Q: An arginine stands on a target loop, just after a serine and a threonine. What protein is this?

A: A cupin from an unclassified Chloroflexota bacterium, possibly one domain of it, and the binder is an antibody Fv. All structures and binding effects here are computed, not measured in a laboratory.

Q: The target sequence is: MLVQAVEPVIYEDIEALIKDIPPESIVSRTILKTEYGNVTLFGFDAGQSLSEHTSTRPAIMHFLRGEATVTLDEQVVDARPGTWIHMAAGQKHGILARTTVVMLLLLFNATE

The starting Fv is: VH: EVQLVESGGGLVQPGGSLRLSCAASGFDIRYYELHWVRQAPGKGLEWVASIDQDIGMKYYADSVKGRFTISADTSKNTAYLQMNSLRAEDTAVYYCARDDYSEAFDYWGQGTLVTVSS VL: DIQMTQSPSSLSASVGDRVTITCRASQSIYKNLAWYQQKPGKAPKLLIYSASKLQSGVPSRFSGSRSGTDFTLTISSLQPEDFATYYCQQALDHPWTFGQGTKVEIK

Predicted starting complex, target first:
């Protein structure tokens, strides 16, 4: 028997939650945080990057605004609005914002 | 058997530097967010810094931004807090805490005391 | 920044009393709130996560509840070992802010 239904979390325009991105910065906002995963909204100033790293959790990057160069192991992807990338746990990746970028990151927690 | 052990605290003059260590055992720090939380004598808890290796981000409280640097060495299962340009206001017990991305700091170390005084 | 306003700052109660401590978030944090107990000279100990979920090993006399941005920690029957300071913490996003604490004294 389910104990209680979790109330819905609703954003009418999720991109609007990133209002200003300070120069030379990357900002983030947690959208959802649950036992099954997290959703984070990122804002990159142009020229900012996240260095190549790995995640222990499977992830989805969904680009909402701007253009970025995404490295995925040996592959390079030209990300733009609508680009959607699934990454398995342990996959190397990096992001370089060529313009101001807004990106949604979904991370899935391991079951058990 | 999950343990976090802080070390590196001590007495330092204003403007000085210290490096704190948080040695973890019983779990792999790659799978967790790690936090530094401090408590000035007789005061409440203040979050200081976090490292989230899964998203490649480090976060700092405004009071320490530009002076403190959090890092981790997964081969040693240890997190660090490099504290530069220390001020009297930084005097506190510094705790290391684990966050399994599930909504809380579930394990804490016993803390290491940093005293910044002439 | 999400501010956490905790009240009261202190209270005195007798063994067996029902004790409530409240915490208000300055904006919605949904159920992302934790409660910690701290005894003098010791590290904080997690009691409640996700507003109402009891951490393993914590006595069932502790409970948490949420109404919007208002959160309550309840001790149903205060015991002598419950003398401590209690902190709420929003667990949604950085900066990870704590309430100012509530010191519970046993009469």
């Amino acid at each position: 028997m389910l104990v209680q239904a979790v109330e819905p979390v609703i954003y009418e325009d999720i991109e609007a939650l990133i209002k200003d991105i300070p120069p030379e910065s990357i900002v983030s906002r947690t959208i959802l945080k649950t036992e099954y995963g997290n959703v984070t909204l990122f804002g990159f100033d142009a020229g900012q990057s996240l260095s190549e790293h790995t995640s222990t959790r499977p992830a989805i990057m969904h680009f909402l605004r701007g253009e970025a160069t995404v490295t995925l192991d040996e592959q390079v992807v030209d990300a733009r609005p609508g680009t959607w990338i699934h990454m398995a746990a342990g996959q190397k990746h990096g992001i370089l914002a060529r313009t101001t970028v807004v990106m949604l990151l979904l991370l899935f927690n391991a079951t058990e | 058997e999950v343990q976090l052990v802080e070390s590196g605290g001590g007495l330092v003059q204003p403007g000085g530097s210290l490096r704190l260590s948080c040695a973890a055992s019983g779990f792999d720090i790659r799978y967790y967010e790690l936090h530094w939380v401090r408590q000035a004598p007789g005061k409440g808890l203040e979050w200081v810094a976090s490292i989230d290796q899964d998203i490649g981000m480090k976060y700092y409280a405004d009071s320490v931004k530009g002076r403190f640097t959090i890092s981790a060495d997964t081969s040693k299962n240890t997190a660090y807090l490099q504290m530069n340009s220390l001020r009297a206001e930084d005097t506190a017990v510094y705790y290391c805490a684990r966050d399994d991305y599930s909504e809380a700091f579930d394990y804490w170390g016993q803390g290491t005391l940093v005293t910044v005084s002439s | 920044d999400i501010q956490m306003t905790q009240s009261p700052s202190s209270l005195s109660a007798s063994v067996g009393d029902r004790v409530t401590i409240t915490c208000r978030a300055s904006q919605s944090i949904y159920k992302n709130l934790a409660w910690y107990q701290q005894k003098p000279g010791k590290a904080p100990k997690l009691l409640i996560y996700s507003a109402s979920k009891l951490q393993s090993g914590v006595p069932s006399r502790f409970s948490g509840s949420r109404s919007g941005t208002d959160f309550t920690l309840t001790i149903s029957s205060l015991q002598p070992e419950d003398f401590a300071t209690y902190y709420c913490q929003q667990a949604l996003d950085h900066p990870w802010t704590f309430g100012q604490g509530t010191k519970v004294e046993i009469k």

How are residues named?

A: Numbering runs sequentially along each chain. Binder residues are marked heavy or light, and unmarked ones are the target's. Each mutant is compared with the parent sequence, the best so far.

Q: Heavy Ile55 rests on Phe42, Leu105 and Leu107, and heavy Tyr59 hydrogen-bonds to Ser28. Say whether heavy p.Ile55Asn/p.Tyr59Phe raises binding.

A: It doesn't; it lowers predicted binding. The asparagine only bonds to His53 through its backbone, and the phenylalanine lacks the hydroxyl for Ser28. Either lost contact could matter.

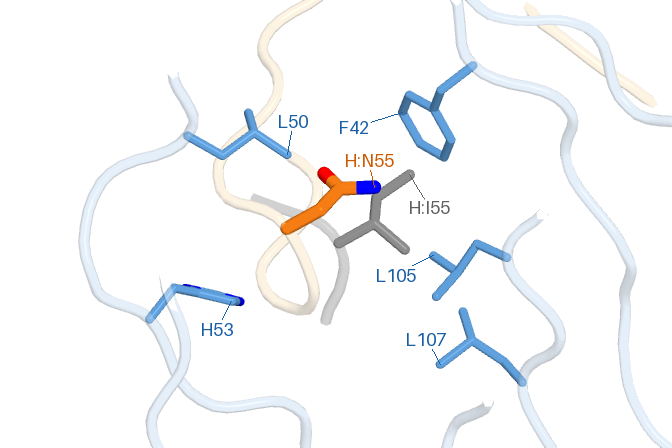
Heavy p.Ile55Asn near Phe42, Leu105 and Leu107, with the old side chain gray, the new orange and the target blue. Only one of the repeated predictions is pictured each time, with dashes for its possible hydrogen bonds; the text follows the consensus of the predictions, so the two can differ.

Q: Heavy Gly56 grazes Leu50 and His53, heavy Asp99 grazes Lys33, and light Ala91's backbone bonds to Lys33. Does heavy p.Gly56Ala/p.Asp99Glu with light p.Ala91Ile bind more tightly?

A: Yes, it is predicted to, and becomes the parent sequence. The alanine meets His53, the longer glutamate reaches a salt bridge with Lys33, and the isoleucine keeps the backbone bond. Both new contacts may help.

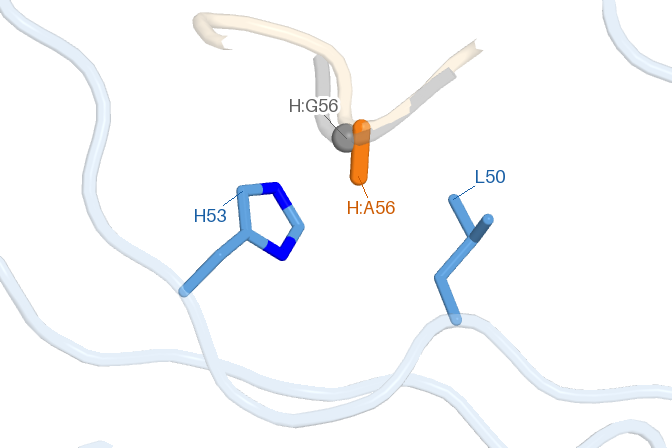
Heavy p.Gly56Ala beside Leu50 and His53.

Q: Heavy Asp52 brushes Arg57, while light Asp93 pairs with Arg29 and hydrogen-bonds to Thr30. Would ordering heavy p.Asp52Ala with light p.Asp93Gly give me a better binder?

A: No, a worse one by prediction. Neither replacement holds a steady contact, and light Leu92's bond to Thr30 also goes. Losing hold of that strand is the likelier cost.

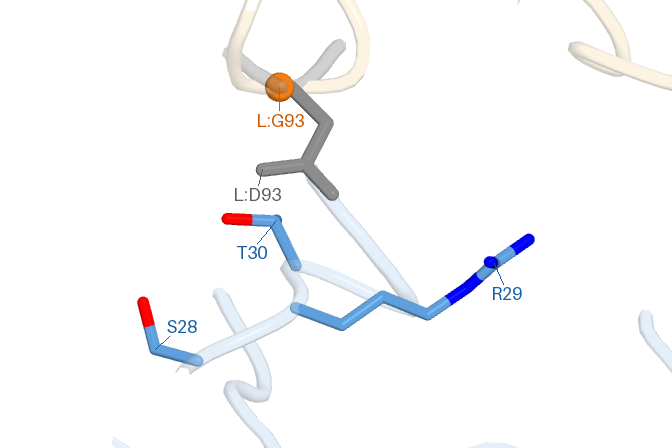
Light p.Asp93Gly beside Arg29 and Thr30.

Q: Heavy Met57 lies against Ile26 and Phe42, and light Leu92 against Thr30. True or false: heavy p.Met57Val with light p.Leu92Gln would cost binding.

A: True, much predicted binding is lost. The shorter valine misses Ile26, and the glutamine keeps only the backbone bond to Thr30. Reduced nonpolar packing may explain it.

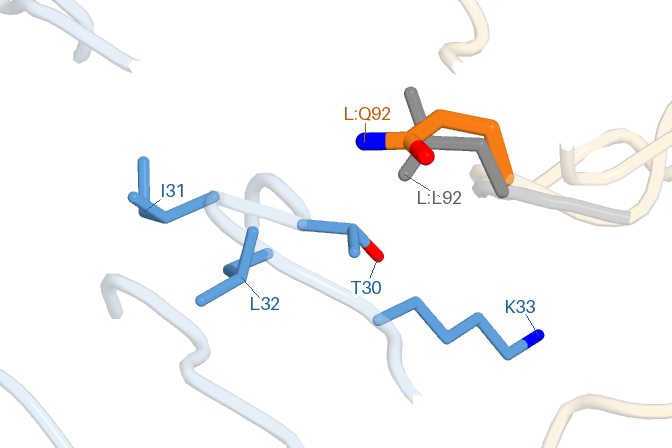
Light p.Leu92Gln near Thr30 and Lys33.

Q: Heavy Tyr101 leans on Arg57, and light His94 bonds to Ser28's backbone. Does heavy p.Tyr101Gln with light p.His94Ile show enhanced affinity?

A: No, computed affinity is diminished. The glutamine engages Asn109 instead, and the isoleucine finds no steady partner. Losing the ring against arginine or the hydrogen bond could be responsible.

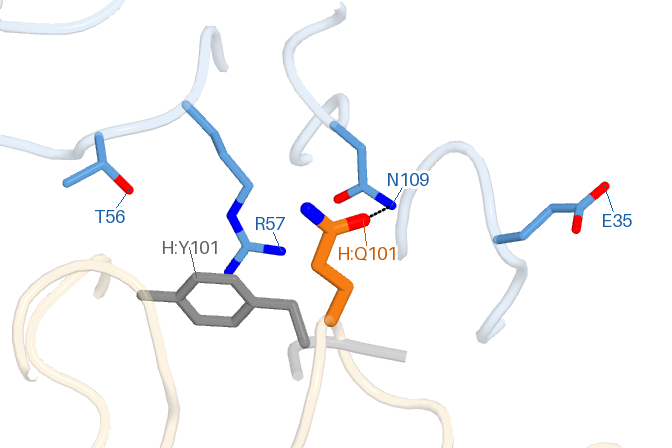
Heavy p.Tyr101Gln near Arg57 and Asn109.

Q: Light Leu92 contacts Thr30, and light His94 contacts Ser28. Say whether light p.Leu92Ile/p.His94Ala raises binding.

A: It doesn't; modelled binding falls. The isoleucine keeps the backbone bond without the packing, the alanine has no steady contact, and heavy Tyr101 leaves Arg57. Light position 94 may need a polar group.

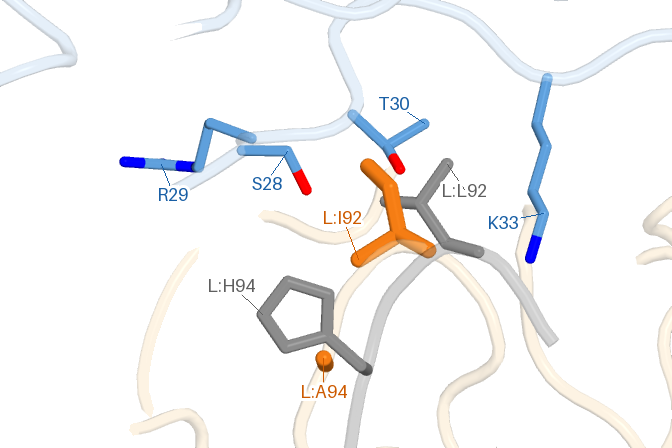
Light p.Leu92Ile/p.His94Ala along Ser28, Arg29 and Thr30.

Q: Heavy Tyr31 touches Thr56, and light Leu92 touches Thr30. Heavy Asp54 hydrogen-bonds to Ser55 and Thr56 and salt-bridges to Arg57. Does heavy p.Tyr31Asn/p.Asp54Gln with light p.Leu92Tyr bind more tightly?

A: No, predicted binding is far weaker. Both amides bond to Thr56 and the new tyrosine to Tyr11, but the Arg57 salt bridge and Thr30 packing disappear. Neutral hydrogen bonds may not replace the charge pair.

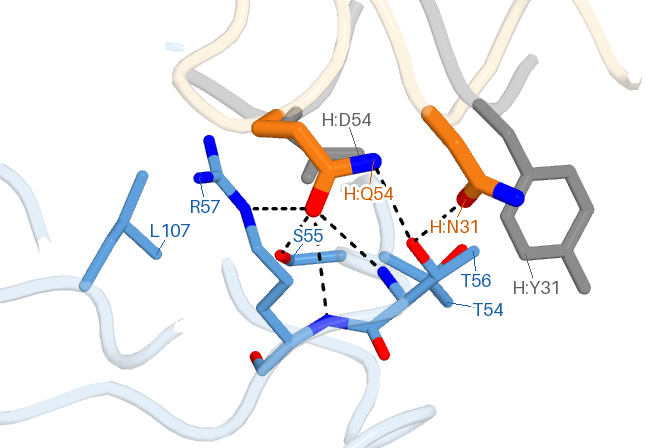
Heavy p.Tyr31Asn/p.Asp54Gln beside Ser55, Thr56 and Arg57.

Q: Heavy Asp28 has no steady contact, and light Tyr30 sits against Val9. Would ordering heavy p.Asp28Thr with light p.Tyr30Gln give me a better binder?

A: Yes, a better predicted binder, and both edits carry forward. The glutamine keeps Val9 and adds a bond to Ile31's backbone. The threonine makes no steady contact, but nearby heavy Arg30 now engages Thr54 and Thr56, so either edit could contribute.

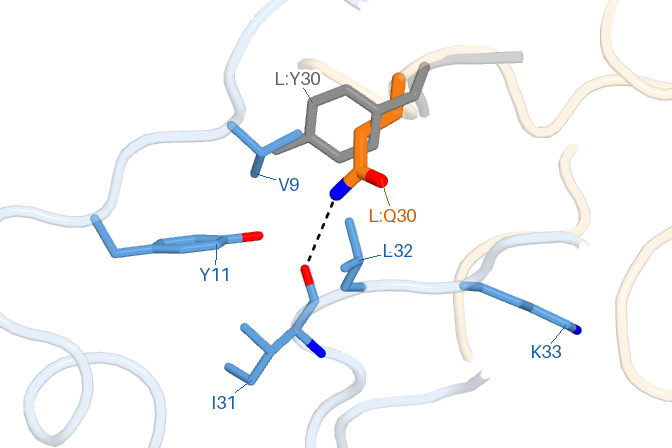
Light p.Tyr30Gln near Val9 and Ile31.

Q: Heavy Asp54 holds the Ser55 to Arg57 loop, and light Leu92 holds Thr30. True or false: heavy p.Asp54Tyr with light p.Leu92Ile would cost binding.

A: True, the predicted loss is large. The isoleucine preserves the Thr30 contacts. The tyrosine reaches Leu107 but gives up Thr56 and the salt bridge, making it the stronger suspect.

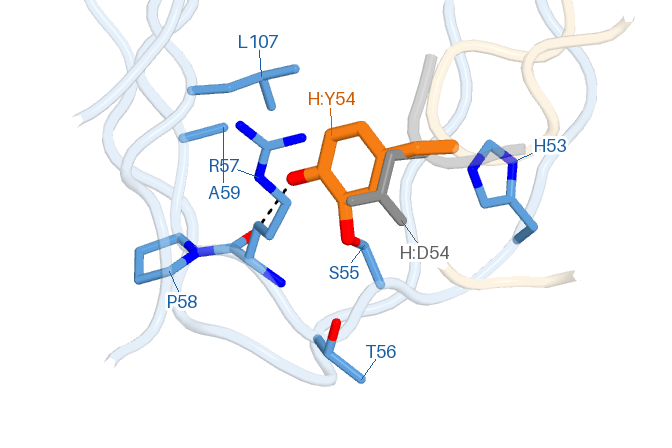
Heavy p.Asp54Tyr among Ser55, Thr56, Arg57 and Leu107.

Q: Heavy Ile55 touches Phe42 and Leu105, heavy Glu99 pairs with Lys33, and light Leu92 touches Thr30. Does heavy p.Ile55Pro/p.Glu99Asp with light p.Leu92Val show enhanced affinity?

A: No, predicted affinity is greatly diminished. The complex cannot be placed reliably, so contacts offer no explanation. Proline might distort the binder's loop, but that is conjecture.

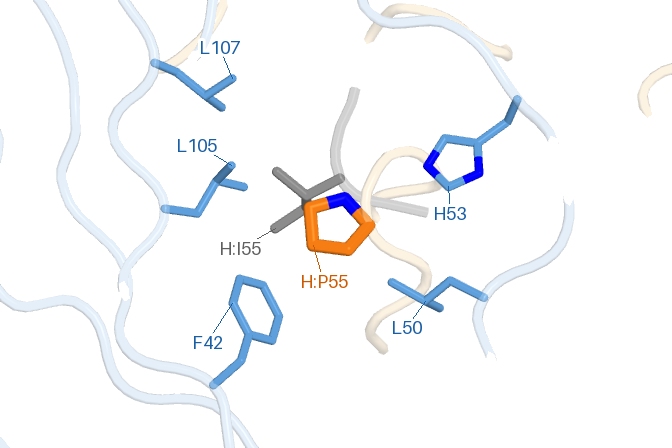
Heavy p.Ile55Pro near Phe42 and Leu105.

Q: Heavy Ile55 sits on Phe42 and Leu105, and heavy Ser102 skims Lys33. Say whether heavy p.Ile55Phe/p.Ser102Asn raises binding.

A: It doesn't; computed binding drops. The ring additionally reaches Leu50, Ile95 and Met103, and the asparagine engages Lys33 and Thr34. However, heavy Asp54 packs less against Thr56 and heavy Ala56 leaves His53, so extra bulk may displace neighbors.

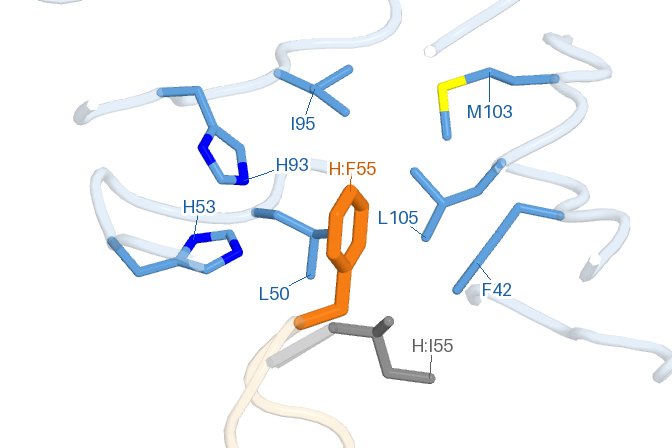
Heavy p.Ile55Phe among Phe42, Leu50, Ile95, Met103 and Leu105.

Q: Heavy Asp54 pairs with Arg57, and heavy Glu99 with Lys33. Does heavy p.Asp54Trp/p.Glu99Asp bind more tightly?

A: No, binding is expected to be much weaker. Tryptophan lies against Ser55, Arg57 and Leu107, while the shorter aspartate scarcely reaches Lys33. Losing both salt bridges probably outweighs the added packing.

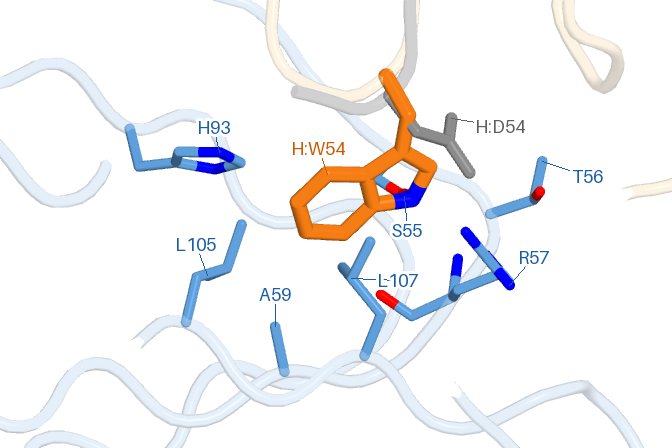
Heavy p.Asp54Trp near Ser55, Arg57 and Leu107.

Q: Heavy Glu103 just brushes Glu35, and light His94 bonds to Ser28's backbone. Would ordering heavy p.Glu103Lys with light p.His94Ser give me a better binder?

A: Yes, a better one by prediction, and it becomes the parent sequence. The serine hydrogen-bonds to Arg29, and light Gln30 gains a bond to Lys33's backbone. The lysine has no steady contact, though removing an acid near Glu35 may ease repulsion.

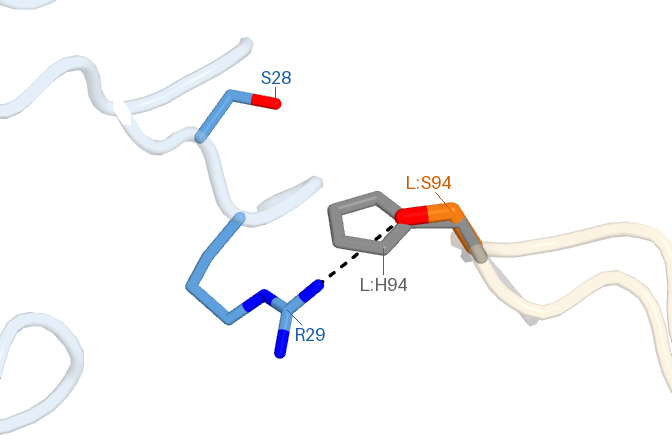
Light p.His94Ser beside Ser28 and Arg29.

Q: Heavy Ala56 touches His53, and heavy Ser102 now bonds to the backbone of Thr34 and Glu35. True or false: heavy p.Ala56Val/p.Ser102Leu would cost binding.

A: True, modelled binding is lost. Valine keeps His53, but leucine trades those hydrogen bonds for packing. Heavy Tyr101 shifts from Arg57 toward Lys33, and heavy Ile55 loses Leu105. Smaller side chains may fit better here.

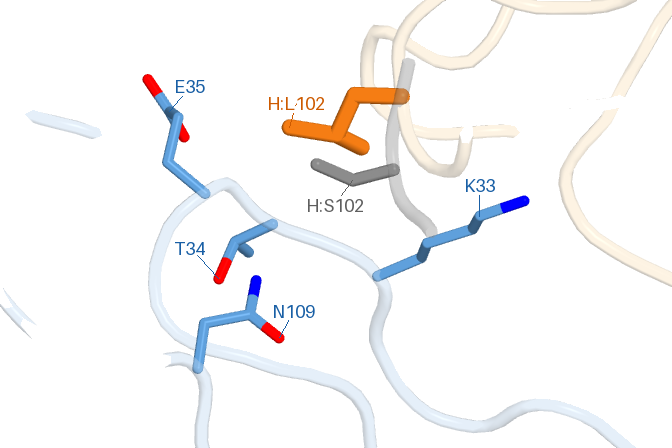
Heavy p.Ser102Leu beside Lys33, Thr34 and Glu35.

Q: Heavy Asp52 grazes Arg57, while heavy Asp54 bonds to Ser55, Thr56 and Arg57. Does heavy p.Asp52Glu/p.Asp54Leu show enhanced affinity?

A: No, it is sharply diminished in the prediction. The glutamate finds no steady partner, and the leucine merely rests against Arg57 and Leu107. It probably leaves this polar loop unsatisfied.

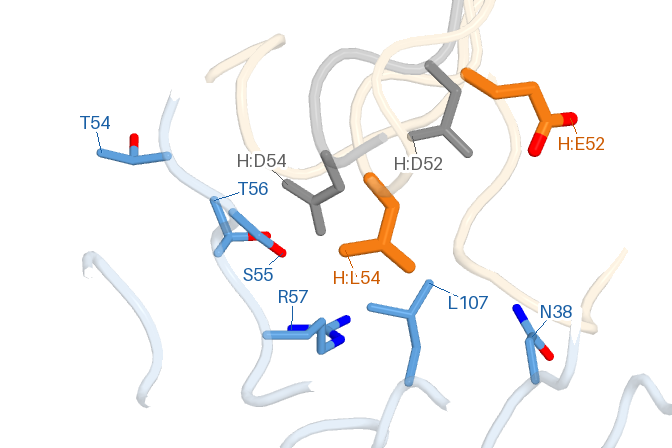
Heavy p.Asp52Glu/p.Asp54Leu near Thr56, Arg57 and Leu107.

Q: Light Asn32 bonds to Lys33's backbone, and light Asp93 holds Arg29 and Thr30. Say whether light p.Asn32Asp/p.Asp93Gln raises binding.

A: It doesn't; predicted binding falls steeply. No trustworthy arrangement emerges, leaving the cause uncertain. Chemically, the edits remove a hydrogen-bond donor and the charge facing Arg29.

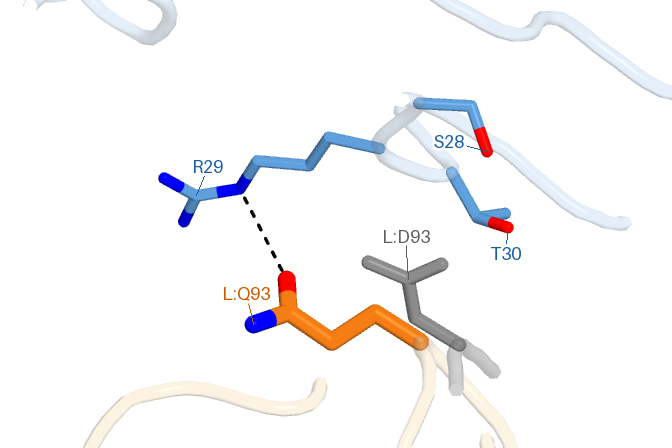
Light p.Asp93Gln near Arg29 and Thr30.

Q: Heavy Asp54 pairs with Arg57, and light Ser94 hydrogen-bonds to Arg29. Does heavy p.Asp54Tyr with light p.Ser94Asp bind more tightly?

A: No, computed binding is far weaker. The new aspartate salt-bridges to Arg29, but the tyrosine again forfeits Thr56 and the Arg57 charge pair. Every mutant replacing heavy Asp54 fares much worse, implicating that position, although none changes it alone.

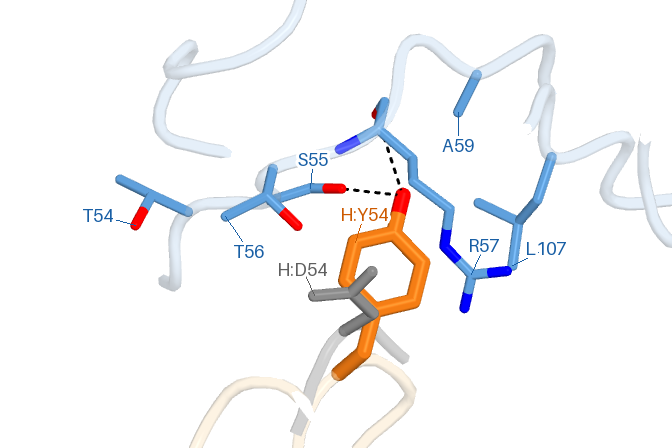
Heavy p.Asp54Tyr near Ser55, Thr56 and Arg57.

Q: Which design is best overall?

A: The one carrying heavy p.Asp28Thr/p.Gly56Ala/p.Asp99Glu/p.Glu103Lys and light p.Tyr30Gln/p.Ala91Ile/p.His94Ser. It is predicted to bind far better than the start, with a confidently modelled interface.

Its sequence is: VH: EVQLVESGGGLVQPGGSLRLSCAASGFTIRYYELHWVRQAPGKGLEWVASIDQDIAMKYYADSVKGRFTISADTSKNTAYLQMNSLRAEDTAVYYCAREDYSKAFDYWGQGTLVTVSS VL: DIQMTQSPSSLSASVGDRVTITCRASQSIQKNLAWYQQKPGKAPKLLIYSASKLQSGVPSRFSGSRSGTDFTLTISSLQPEDFATYYCQQILDSPWTFGQGTKVEIK

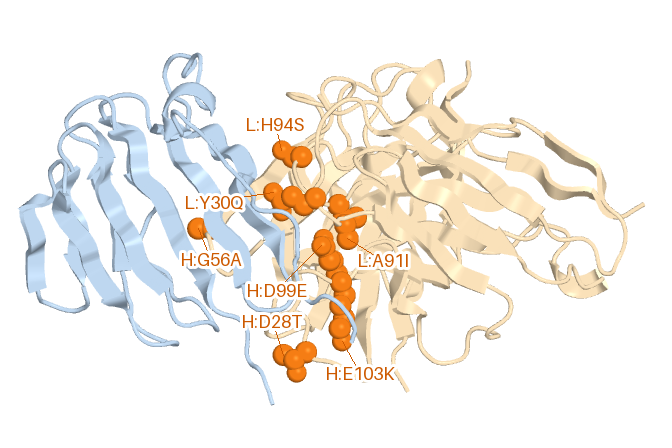
The final complex, target pale blue and binder pale orange, with side chains that differ from the start as orange spheres.

Q: What does this target want from a binder?

A: The predictions favor acids facing its basic residues: heavy Asp54 at Arg57, heavy Glu99 at Lys33 and light Asp93 at Arg29. They favor moderately sized nonpolar side chains at heavy Ile55 and Met57 over Phe42 and at light Leu92 against Thr30, with little heavy Ala56 at His53 and aromatic heavy Tyr101 at Arg57. Along Arg29 to Glu35, they favor hydrogen bonds from light Gln30, Asn32 and Ser94 and heavy Ser102.

Since edits always come in groups, individual preferences remain inferences. The predictions argue against replacing heavy Asp54, shortening heavy Glu99, enlarging heavy Ile55 or Ser102, and trading hydrogen bonds or salt bridges for nonpolar bulk.